# Minibinder mutations against DNA repair protein MmcB-related protein

The target is DNA repair protein MmcB-related protein, and the binder is an 89-residue minibinder.

Target sequence: MPDDLTQSTLQPGQLLARGVCRHLATHDFVTVEELVPTSGLRVDVMAVGPKGEIWVIECKSSRADFQTDHKWQGYLEWCDRYYWAVDSDFPTELLPDETGLIIADAYDAEILRMGPEAKLAGARRKVMMQKFARHAARRLHALRDPAACITW

Starting binder sequence: SEKEEIRALKDPELVVAKLLKVYRGIVIFAKYYKNKGEKEEFEEKLELLKEVIDLTEEQQKRFAGAPERVREQFEKNKEEMKESLKELQ

Co-folded model of the target and the binder:
């Protein structure tokens, strides 16, 4: 039985992200959600593969959600492959053809179209890996010891 | 291939989880193709779903000696699969 109480409090995009992360884990990817670069951009899912692949996946729960996102192109320079993740009812014809496409629900996902590869330069790769590691470590510490996360 | 990989697994907890994962992935494709009106692809996915249900029943019999929790998980997953297949049709 999935976590029904947790599922009832998650937003639609967070449920898509859960399905994406579950699928990628079966392929030895590790993921973080809601990574926030210093430029104020927020990535729904950043995934790191077993060969150091860096994927960015943006989850869109509705037509309006996609149509109001004017900054997603900026992530193309910060990953090896870029994907949209949407549910099976989403009007996928609205999405750019030049990106990957993942169909997901709250429990799983499938890659319908691989994101084209644009290998990330070494310097940017180091930056993204550091951000990933710091983000993951902060999230782990907060789960392990929530009281310790008060900043003074 | 994927069926033979599942038949080769010895851990019933891994088998039951893998069957459900495979089934859920096919459901995602089936819903996508149904919504797009891709009739041939949709029917192909329906046949695959039926095959996964059959394989789940096969593996349930193979692991009839497994702990009760695992046996119950096979039955629960099988009911979920049949309900999903009915809803798609």
């Amino acid at each position: 039985m999935p976590d029904d109480l947790t599922q009832s409090t998650l937003q639609p995009g967070q449920l898509l992200a859960r399905g994406v992360c579950r699928h990628l884990a079966t392929h030895d990817f590790v993921t973080v959600e809601e990574l926030v670069p210093t430029s104020g951009l927020r990535v729904d899912v950043m995934a790191v593969g077993p060969k150091g692949e860096i994927w960015v996946i943006e989850c869109k729960s509705s037509r309006a959600d996609f149509q109001t996102d004017h900054k997603w192109q900026g992530y193309l320079e910060w990953c090896d492959r870029y994907y949209w993740a949407v549910d099976s009812d989403f009007p996928t014809e609205l999405l750019p053809d030049e990106t990957g496409l993942i169909i997901a629900d709250a429990y799983d996902a499938e890659i319908l179209r691989m994101g084209p590869e644009a290998k990330l330069a070494g310097a940017r790769r180091k930056v993204m890996m550091q951000k990933f590691a710091r983000h993951a470590a902060r999230r782990l510490h907060a789960l392990r010891d929530p009281a310790a996360c008060i900043t003074w | 291939s994927e069926k033979e990989e599942i038949r080769a697994l010895k851990d019933p907890e891994l088998v039951v989880a893998k069957l459900l994962k495979v089934y859920r992935g096919i459901v995602i494709f089936a819903k996508y193709y149904k919504n797009k009106g891709e009739k041939e692809e949709f029917e192909e996915k329906l046949e695959l779903l039926k095959e996964v249900i059959d394989l789940t029943e096969e593996q349930q019999k193979r692991f009839a000696g497994a702990p009760e929790r695992v046996r119950e998980q096979f039955e629960k997953n099988k009911e979920e699969m049949k309900e999903s297949l009915k809803e798609l049709q």

All structures here are computed models, and every statement about binding rests on computed interface scores, not on experiments.

## 1. Gly25Asn

The first trial replaced Gly25, in the binder's second helix, with asparagine. Gly25 had only marginal contact with the target's Asp108 and Glu110. Relative to the starting design, which was the current lead, Gly25Asn was predicted to make the interaction with the target much weaker, so the lead was unchanged. The model gave no reliable placement for Asn25. Glycine has no side chain, so a likely reason is that even a mid-sized one was too bulky here.

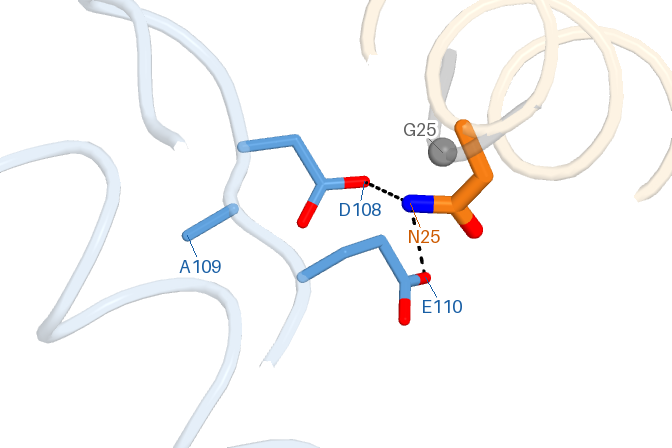
Close-up of Gly25Asn, with target residues Asp108, Ala109 and Glu110. Throughout, dashed lines are the polar contacts of just the one model drawn; the discussion ignores those that don't recur across predictions.

## 2. Ile28Arg and Tyr32Lys

This trial changed two residues of helix 2 together. In the current lead, Ile28 packed against the target's Ile103, Asp105, Asp108, Ala109 and Glu110, while Tyr32 lay against Ile103 and Leu112. The variant with Ile28Arg and Tyr32Lys behaved in the predictions as a badly compromised binder, and it was not carried forward. Neither new side chain had a dependable modelled position. Both mutations put a positive charge where an uncharged side chain had met Ile103, which probably cost hydrophobic contact. The acidic residues near position 28 did not make up for it, and the pair cannot be separated.

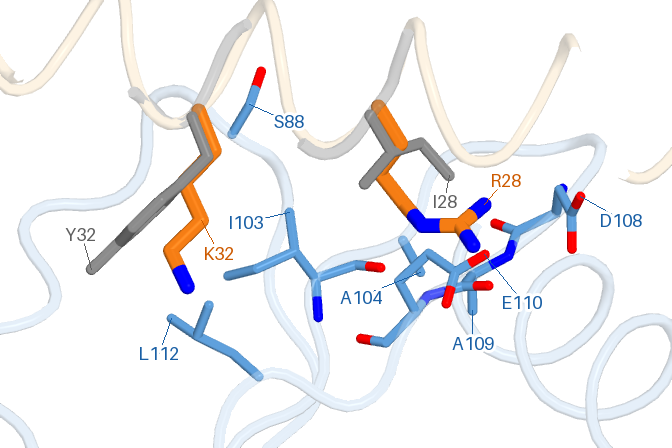
Close-up of Ile28Arg and Tyr32Lys, laid onto the earlier design's pose, with target residues Ser88, Ile103, Ala104, Asp108, Ala109, Glu110 and Leu112.

## 3. Lys21Glu

Lys21, also in helix 2, made a hydrogen bond to the target's His23, a salt bridge with Asp108, and packing contacts with Thr26 and Asp108. The mutation reversed its charge. Under Lys21Glu, binding to the target was predicted to be worse, and the current lead stayed in place. Glu21 did find a hydrogen bond to Thr26 and packed against it, but the contacts with His23 and Asp108 were gone. The likely reason is charge: a glutamate cannot form a salt bridge with an aspartate, and the two repel.

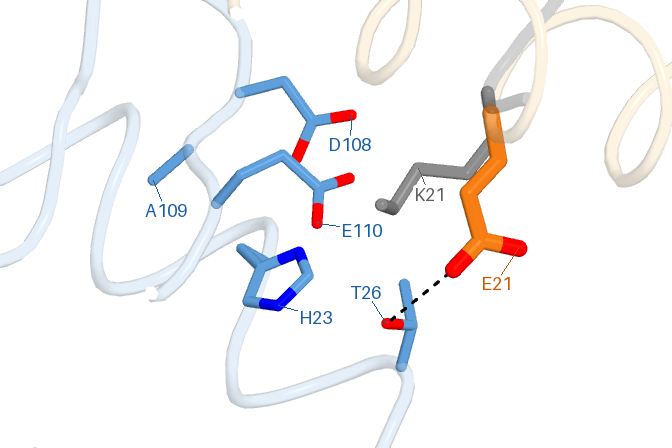
Close-up of Lys21Glu, with target residues His23, Thr26, Asp108, Ala109 and Glu110.

## 4. Arg24His and Tyr32Pro

In the current lead, the binder's Arg24 packed on the target's Tyr107 and Asp108, although it also sat near the like-charged Arg22. Tyr32 still covered Ile103 and Leu112. This trial changed both. Carrying Arg24His and Tyr32Pro, the complex with the target was predicted to be far less stable than the current lead, which was kept. No trustworthy position emerged for either new residue. Proline tends to disrupt a helix, and position 32 lies within one, so Tyr32Pro may have done much of the damage. The trial does not isolate it from Arg24His.

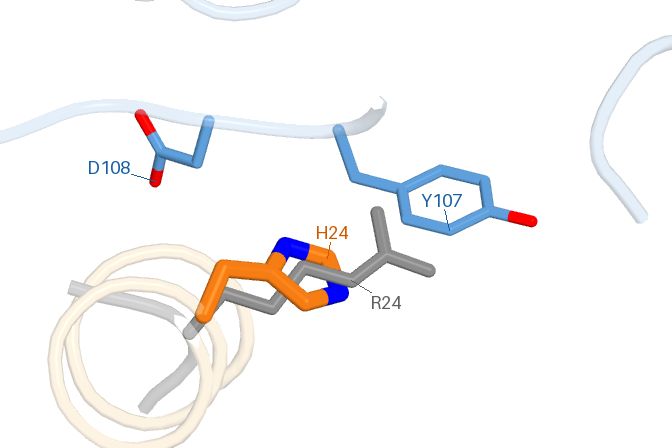
Close-up of Arg24His, laid onto the earlier design's pose, with target residues Tyr107 and Asp108.

## 5. Tyr33Phe and Lys36Gln

Tyr33 had only slight contact with the target's Leu112. Lys36, one turn further along helix 2, made a hydrogen bond to Thr92 and a salt bridge with Glu93. Versus the current lead, the variant with Tyr33Phe and Lys36Gln was predicted to bind better, and it became the new lead. Phe33 now packed on Leu112, which suits a side chain without a hydroxyl. Gln36 kept only loose contact with Phe90, Thr92 and Glu93. Nearby, the binder's Tyr32 gained packing on Ser88 and Thr92 and a hydrogen bond to Thr92, while Ile28 lost its contact with Glu110. These gains may have outweighed the lost salt bridge, but the trial does not show which mutation helped.

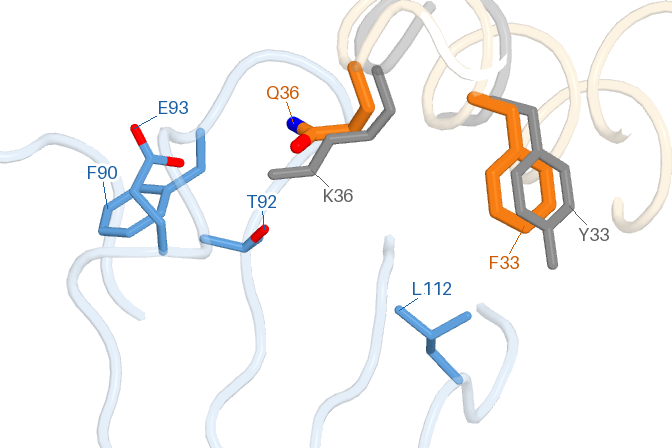
Close-up of Lys36Gln and Tyr33Phe, with target residues Phe90, Thr92, Glu93 and Leu112.

## 6. Lys21Ile

Position 21 was changed again, this time to an uncharged, greasy side chain. Lys21 still had its hydrogen bond to the target's His23, its salt bridge with Asp108 and its packing on Thr26 and Asp108. The flag on Lys21Ile was a possible affinity loss, predicted to be large, and the current lead was retained. Ile21 had no dependable modelled position. Isoleucine can neither form a salt bridge nor hydrogen-bond through its side chain, which probably left Asp108 and His23 without their partner.

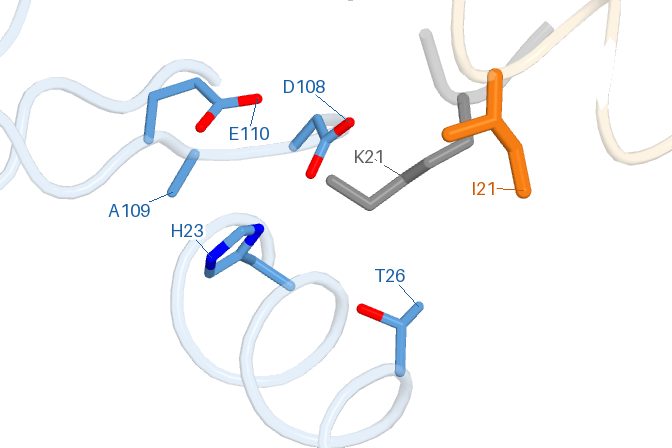
Close-up of Lys21Ile, laid onto the earlier design's pose, with target residues His23, Thr26, Asp108, Ala109 and Glu110.

## 7. Ile28Met

Ile28 in the current lead packed on the target's Ile103, Asp105, Asp108 and Ala109. The mutation swapped it for another hydrophobic residue, longer and unbranched. Relative to the current lead, Ile28Met was predicted to make the interaction with the target much weaker, and it was dropped. Met28 still touched Ile103, Asp108 and Ala109, and added Ala104 and Glu110, but lost Asp105. The binder's Arg24 also lost its contacts with Arg22, Tyr107 and Asp108. The differently shaped side chain may have disturbed the surrounding fit, since its own contacts do not explain so large a drop.

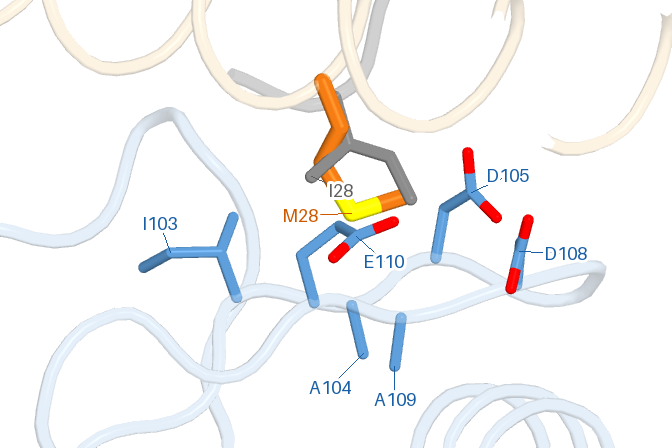
Close-up of Ile28Met, with target residues Ile103, Ala104, Asp105, Asp108, Ala109 and Glu110.

## 8. Gly25Lys and Tyr32Ser

Gly25 had only light contact with the target's Asp108 and Glu110. Tyr32 was now much busier, packing on Ser88, Thr92, Ile103 and Leu112 and hydrogen-bonding to Thr92. Both were mutated here. The variant with Gly25Lys and Tyr32Ser behaved as a severely compromised binder in the predictions, and the current lead stood. Neither new residue could be placed with confidence. Serine is far too small to cover what tyrosine covered, which is a probable contributor. Lysine's charge might have suited the nearby acids, but any such benefit did not rescue the pair.

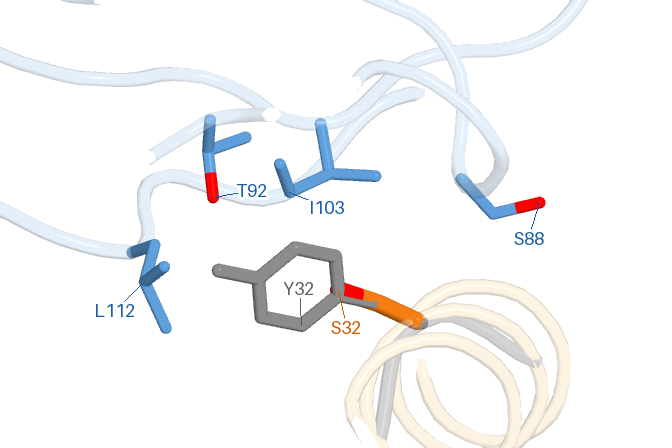
Close-up of Tyr32Ser, laid onto the earlier design's pose, with target residues Ser88, Thr92, Ile103 and Leu112.

## 9. Lys18His

Lys18 lies in helix 2, before the contacting stretch, and had no lasting contact with the target. Under Lys18His, binding to the target was predicted to be essentially unaffected, and the current lead was kept. His18 made no lasting contact either, so the change probably had little at the interface to act on.

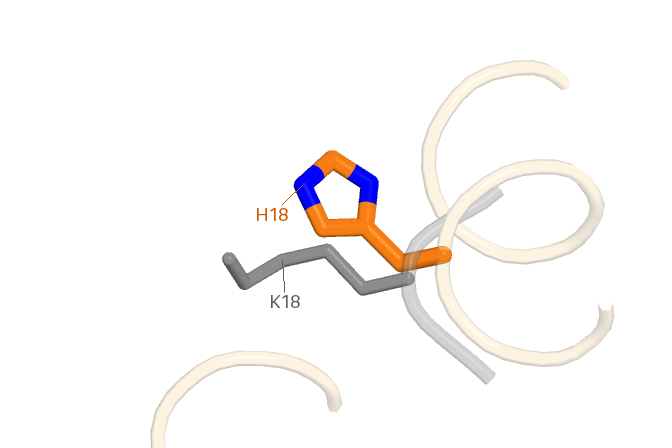
Close-up of Lys18His, where no target residue is close enough to be drawn.

## 10. Ile28Val

This trial trimmed Ile28, which packed on the target's Ile103, Asp105, Asp108 and Ala109, to the slightly smaller valine. Carrying Ile28Val, the complex with the target was predicted to be less stable than the current lead, so the mutation was not adopted. Val28 kept its packing on Ile103 and Asp108 but lost Asp105 and Ala109. The backbone of the binder's Gly25 gained a hydrogen bond to Asp108, which evidently did not compensate in the model. The smaller side chain probably filled the site less well.

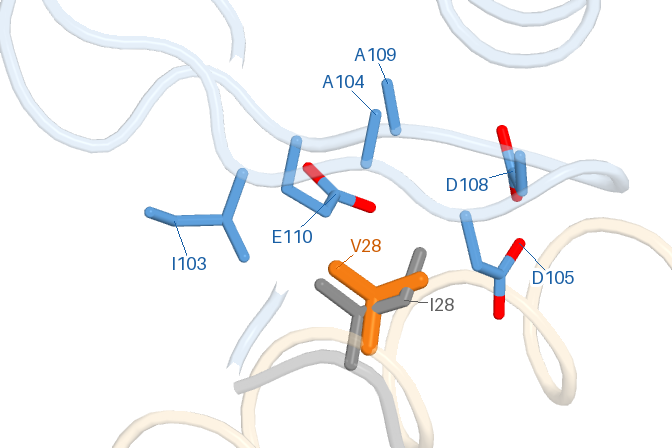
Close-up of Ile28Val, with target residues Ile103, Ala104, Asp105, Asp108, Ala109 and Glu110.

## 11. Phe29Leu

Phe29, in helix 2, packed on the target's Glu110 and Leu112. The mutation exchanged its aromatic ring for a smaller aliphatic side chain. Versus the current lead, Phe29Leu was predicted to bind better, and it was carried forward as the new lead. Leu29 kept Glu110 but gave up Leu112, while the backbone of the binder's Ile28 gained a hydrogen bond to Ser88. That new bond may be part of the reason, but the contacts do not fully explain the result.

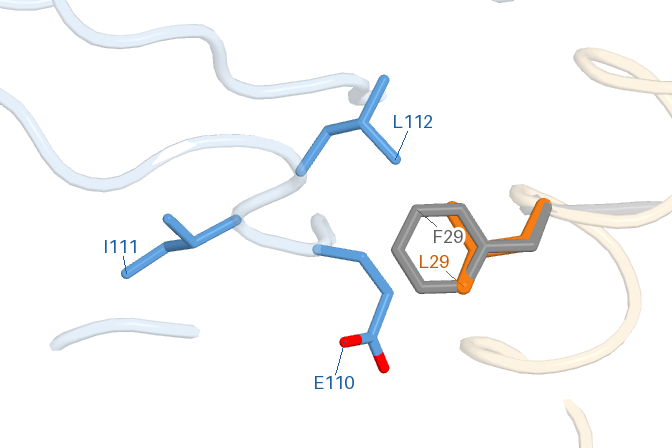
Close-up of Phe29Leu, with target residues Glu110, Ile111 and Leu112.

## 12. Glu2Phe and Glu41Lys

Glu2 is in the binder's first helix and Glu41 in its third, and neither had a steady contact with the target. The flag on Glu2Phe with Glu41Lys was a possible no-op for affinity: the predictions ranked it about level with the current lead, which was kept. Phe2 and Lys41 made no steady contact either. Both sites probably lie outside the working interface.

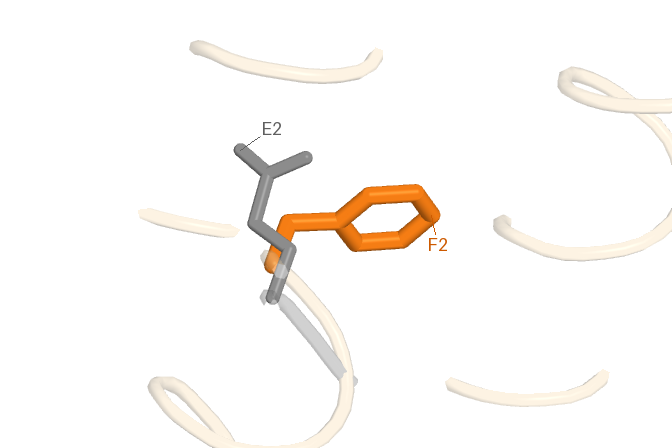
Close-up of Glu2Phe, where no target residue is close enough to be drawn.

## 13. Lys21Arg and Leu29Glu

Lys21 retained its hydrogen bond to the target's His23, its salt bridge with Asp108 and its packing on Thr26 and Asp108. Leu29 packed on Glu110. Relative to the current lead, Lys21Arg with Leu29Glu was predicted to make the interaction with the target much weaker, and the lead did not change. The model settled on no reliable position for Arg21 or Glu29. Arginine preserves the positive charge, whereas Glu29 would bring a negative charge towards Glu110, so repulsion there is a plausible cause. The trial cannot rule out harm from Lys21Arg.

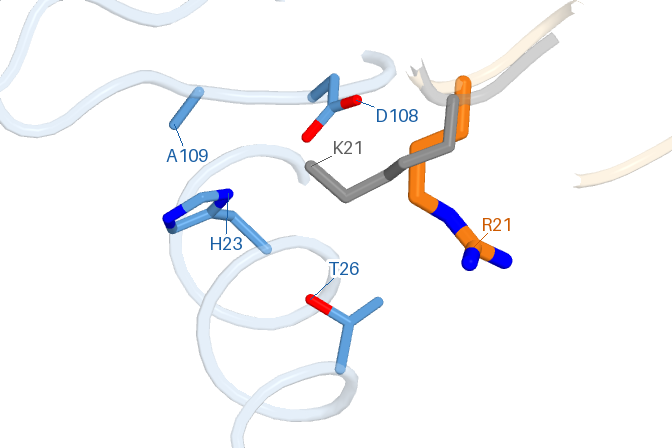
Close-up of Lys21Arg, laid onto the earlier design's pose, with target residues His23, Thr26, Asp108 and Ala109.

## 14. Arg24Gln and Gln36Phe

Arg24 packed on the target's Tyr107 and Asp108, close to the like-charged Arg22. Gln36 touched Phe90, Thr92 and Glu93 only loosely. The variant with Arg24Gln and Gln36Phe behaved as a strongly compromised binder in the predictions, and the current lead remained. Gln24 held on to Asp108 alone. Phe36 packed on Asp89, Phe90 and Pro91, yet this extra contact brought no predicted benefit overall. The backbone hydrogen bond from the binder's Ile28 to Ser88 was also lost. Losing the positive charge beside Asp108 may have contributed, but the two mutations cannot be told apart.

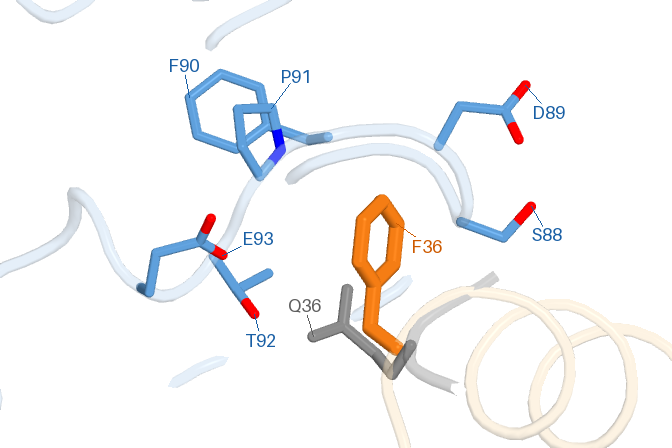
Close-up of Gln36Phe, with target residues Ser88, Asp89, Phe90, Pro91, Thr92 and Glu93.

## 15. Ile28Glu

Ile28 packed on the target's Ile103, Asp105, Asp108 and Ala109, and its backbone hydrogen-bonded to Ser88. This mutation put a negative charge at the position. Under Ile28Glu, binding to the target was predicted to be far worse, and the current lead was left as it was. Glu28 had no trustworthy placement. Repulsion from Asp105 and Asp108, together with the loss of a hydrophobic side chain, is the likely reason.

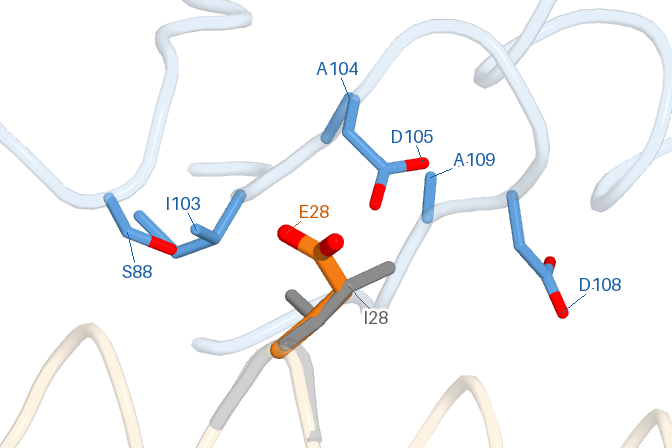
Close-up of Ile28Glu, laid onto the earlier design's pose, with target residues Ser88, Ile103, Ala104, Asp105, Asp108 and Ala109.

## Final design

The best design overall was the lead set in trial 11, which carries Tyr33Phe, Lys36Gln and Phe29Leu. It was predicted to bind far better than the starting design, with a confidently modelled interface.

Final binder sequence: SEKEEIRALKDPELVVAKLLKVYRGIVILAKYFKNQGEKEEFEEKLELLKEVIDLTEEQQKRFAGAPERVREQFEKNKEEMKESLKELQ

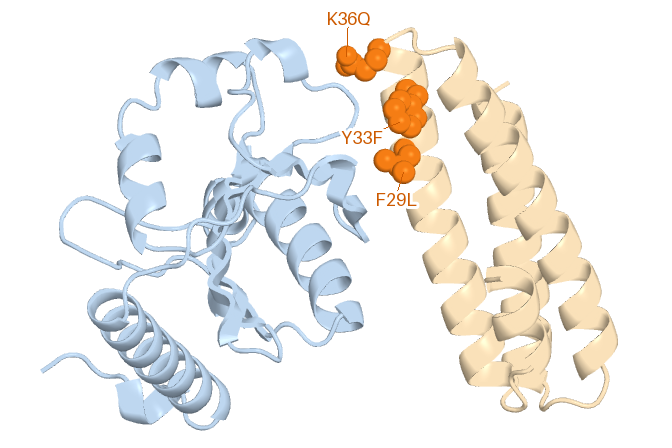
The whole final complex, with the target in pale blue, the binder in pale orange and the side chains that differ from the start as orange spheres.

## What this target wants from a binder

The predictions favor a single binder helix, helix 2, that combines a hydrophobic centre with well-placed polar contacts. Position 28 favors isoleucine: valine was predicted to be worse, methionine and glutamate far worse, and arginine failed alongside a second mutation. Position 21 favors lysine, which serves both His23 and Asp108. Glutamate and isoleucine both lost out there, while arginine was tried only in a failed pair.

Position 32 appears to need tyrosine's large, partly polar ring, though lysine, proline and serine were each tested only with another mutation. Leucine was preferred to phenylalanine at position 29, and glutamate there is a doubtful choice beside Glu110. Arginine at position 24 looks worth keeping near Asp108, but both of its replacements came in pairs. Glycine at position 25 is best left alone, since asparagine by itself was predicted to be very harmful.

Phenylalanine at 33 and glutamine at 36 were favored together, so their separate value is unknown. Asn35, which hydrogen-bonds to Asp89 and the backbone of Ser88 in the final model, was never varied; keeping it is a cautious choice, not a tested one. Above all, the predictions advise against placing negative charge near Asp105, Asp108 and Glu110, and against assuming that more contacts mean better binding. Changes at positions 2, 18 and 41, away from the interface, made little predicted difference.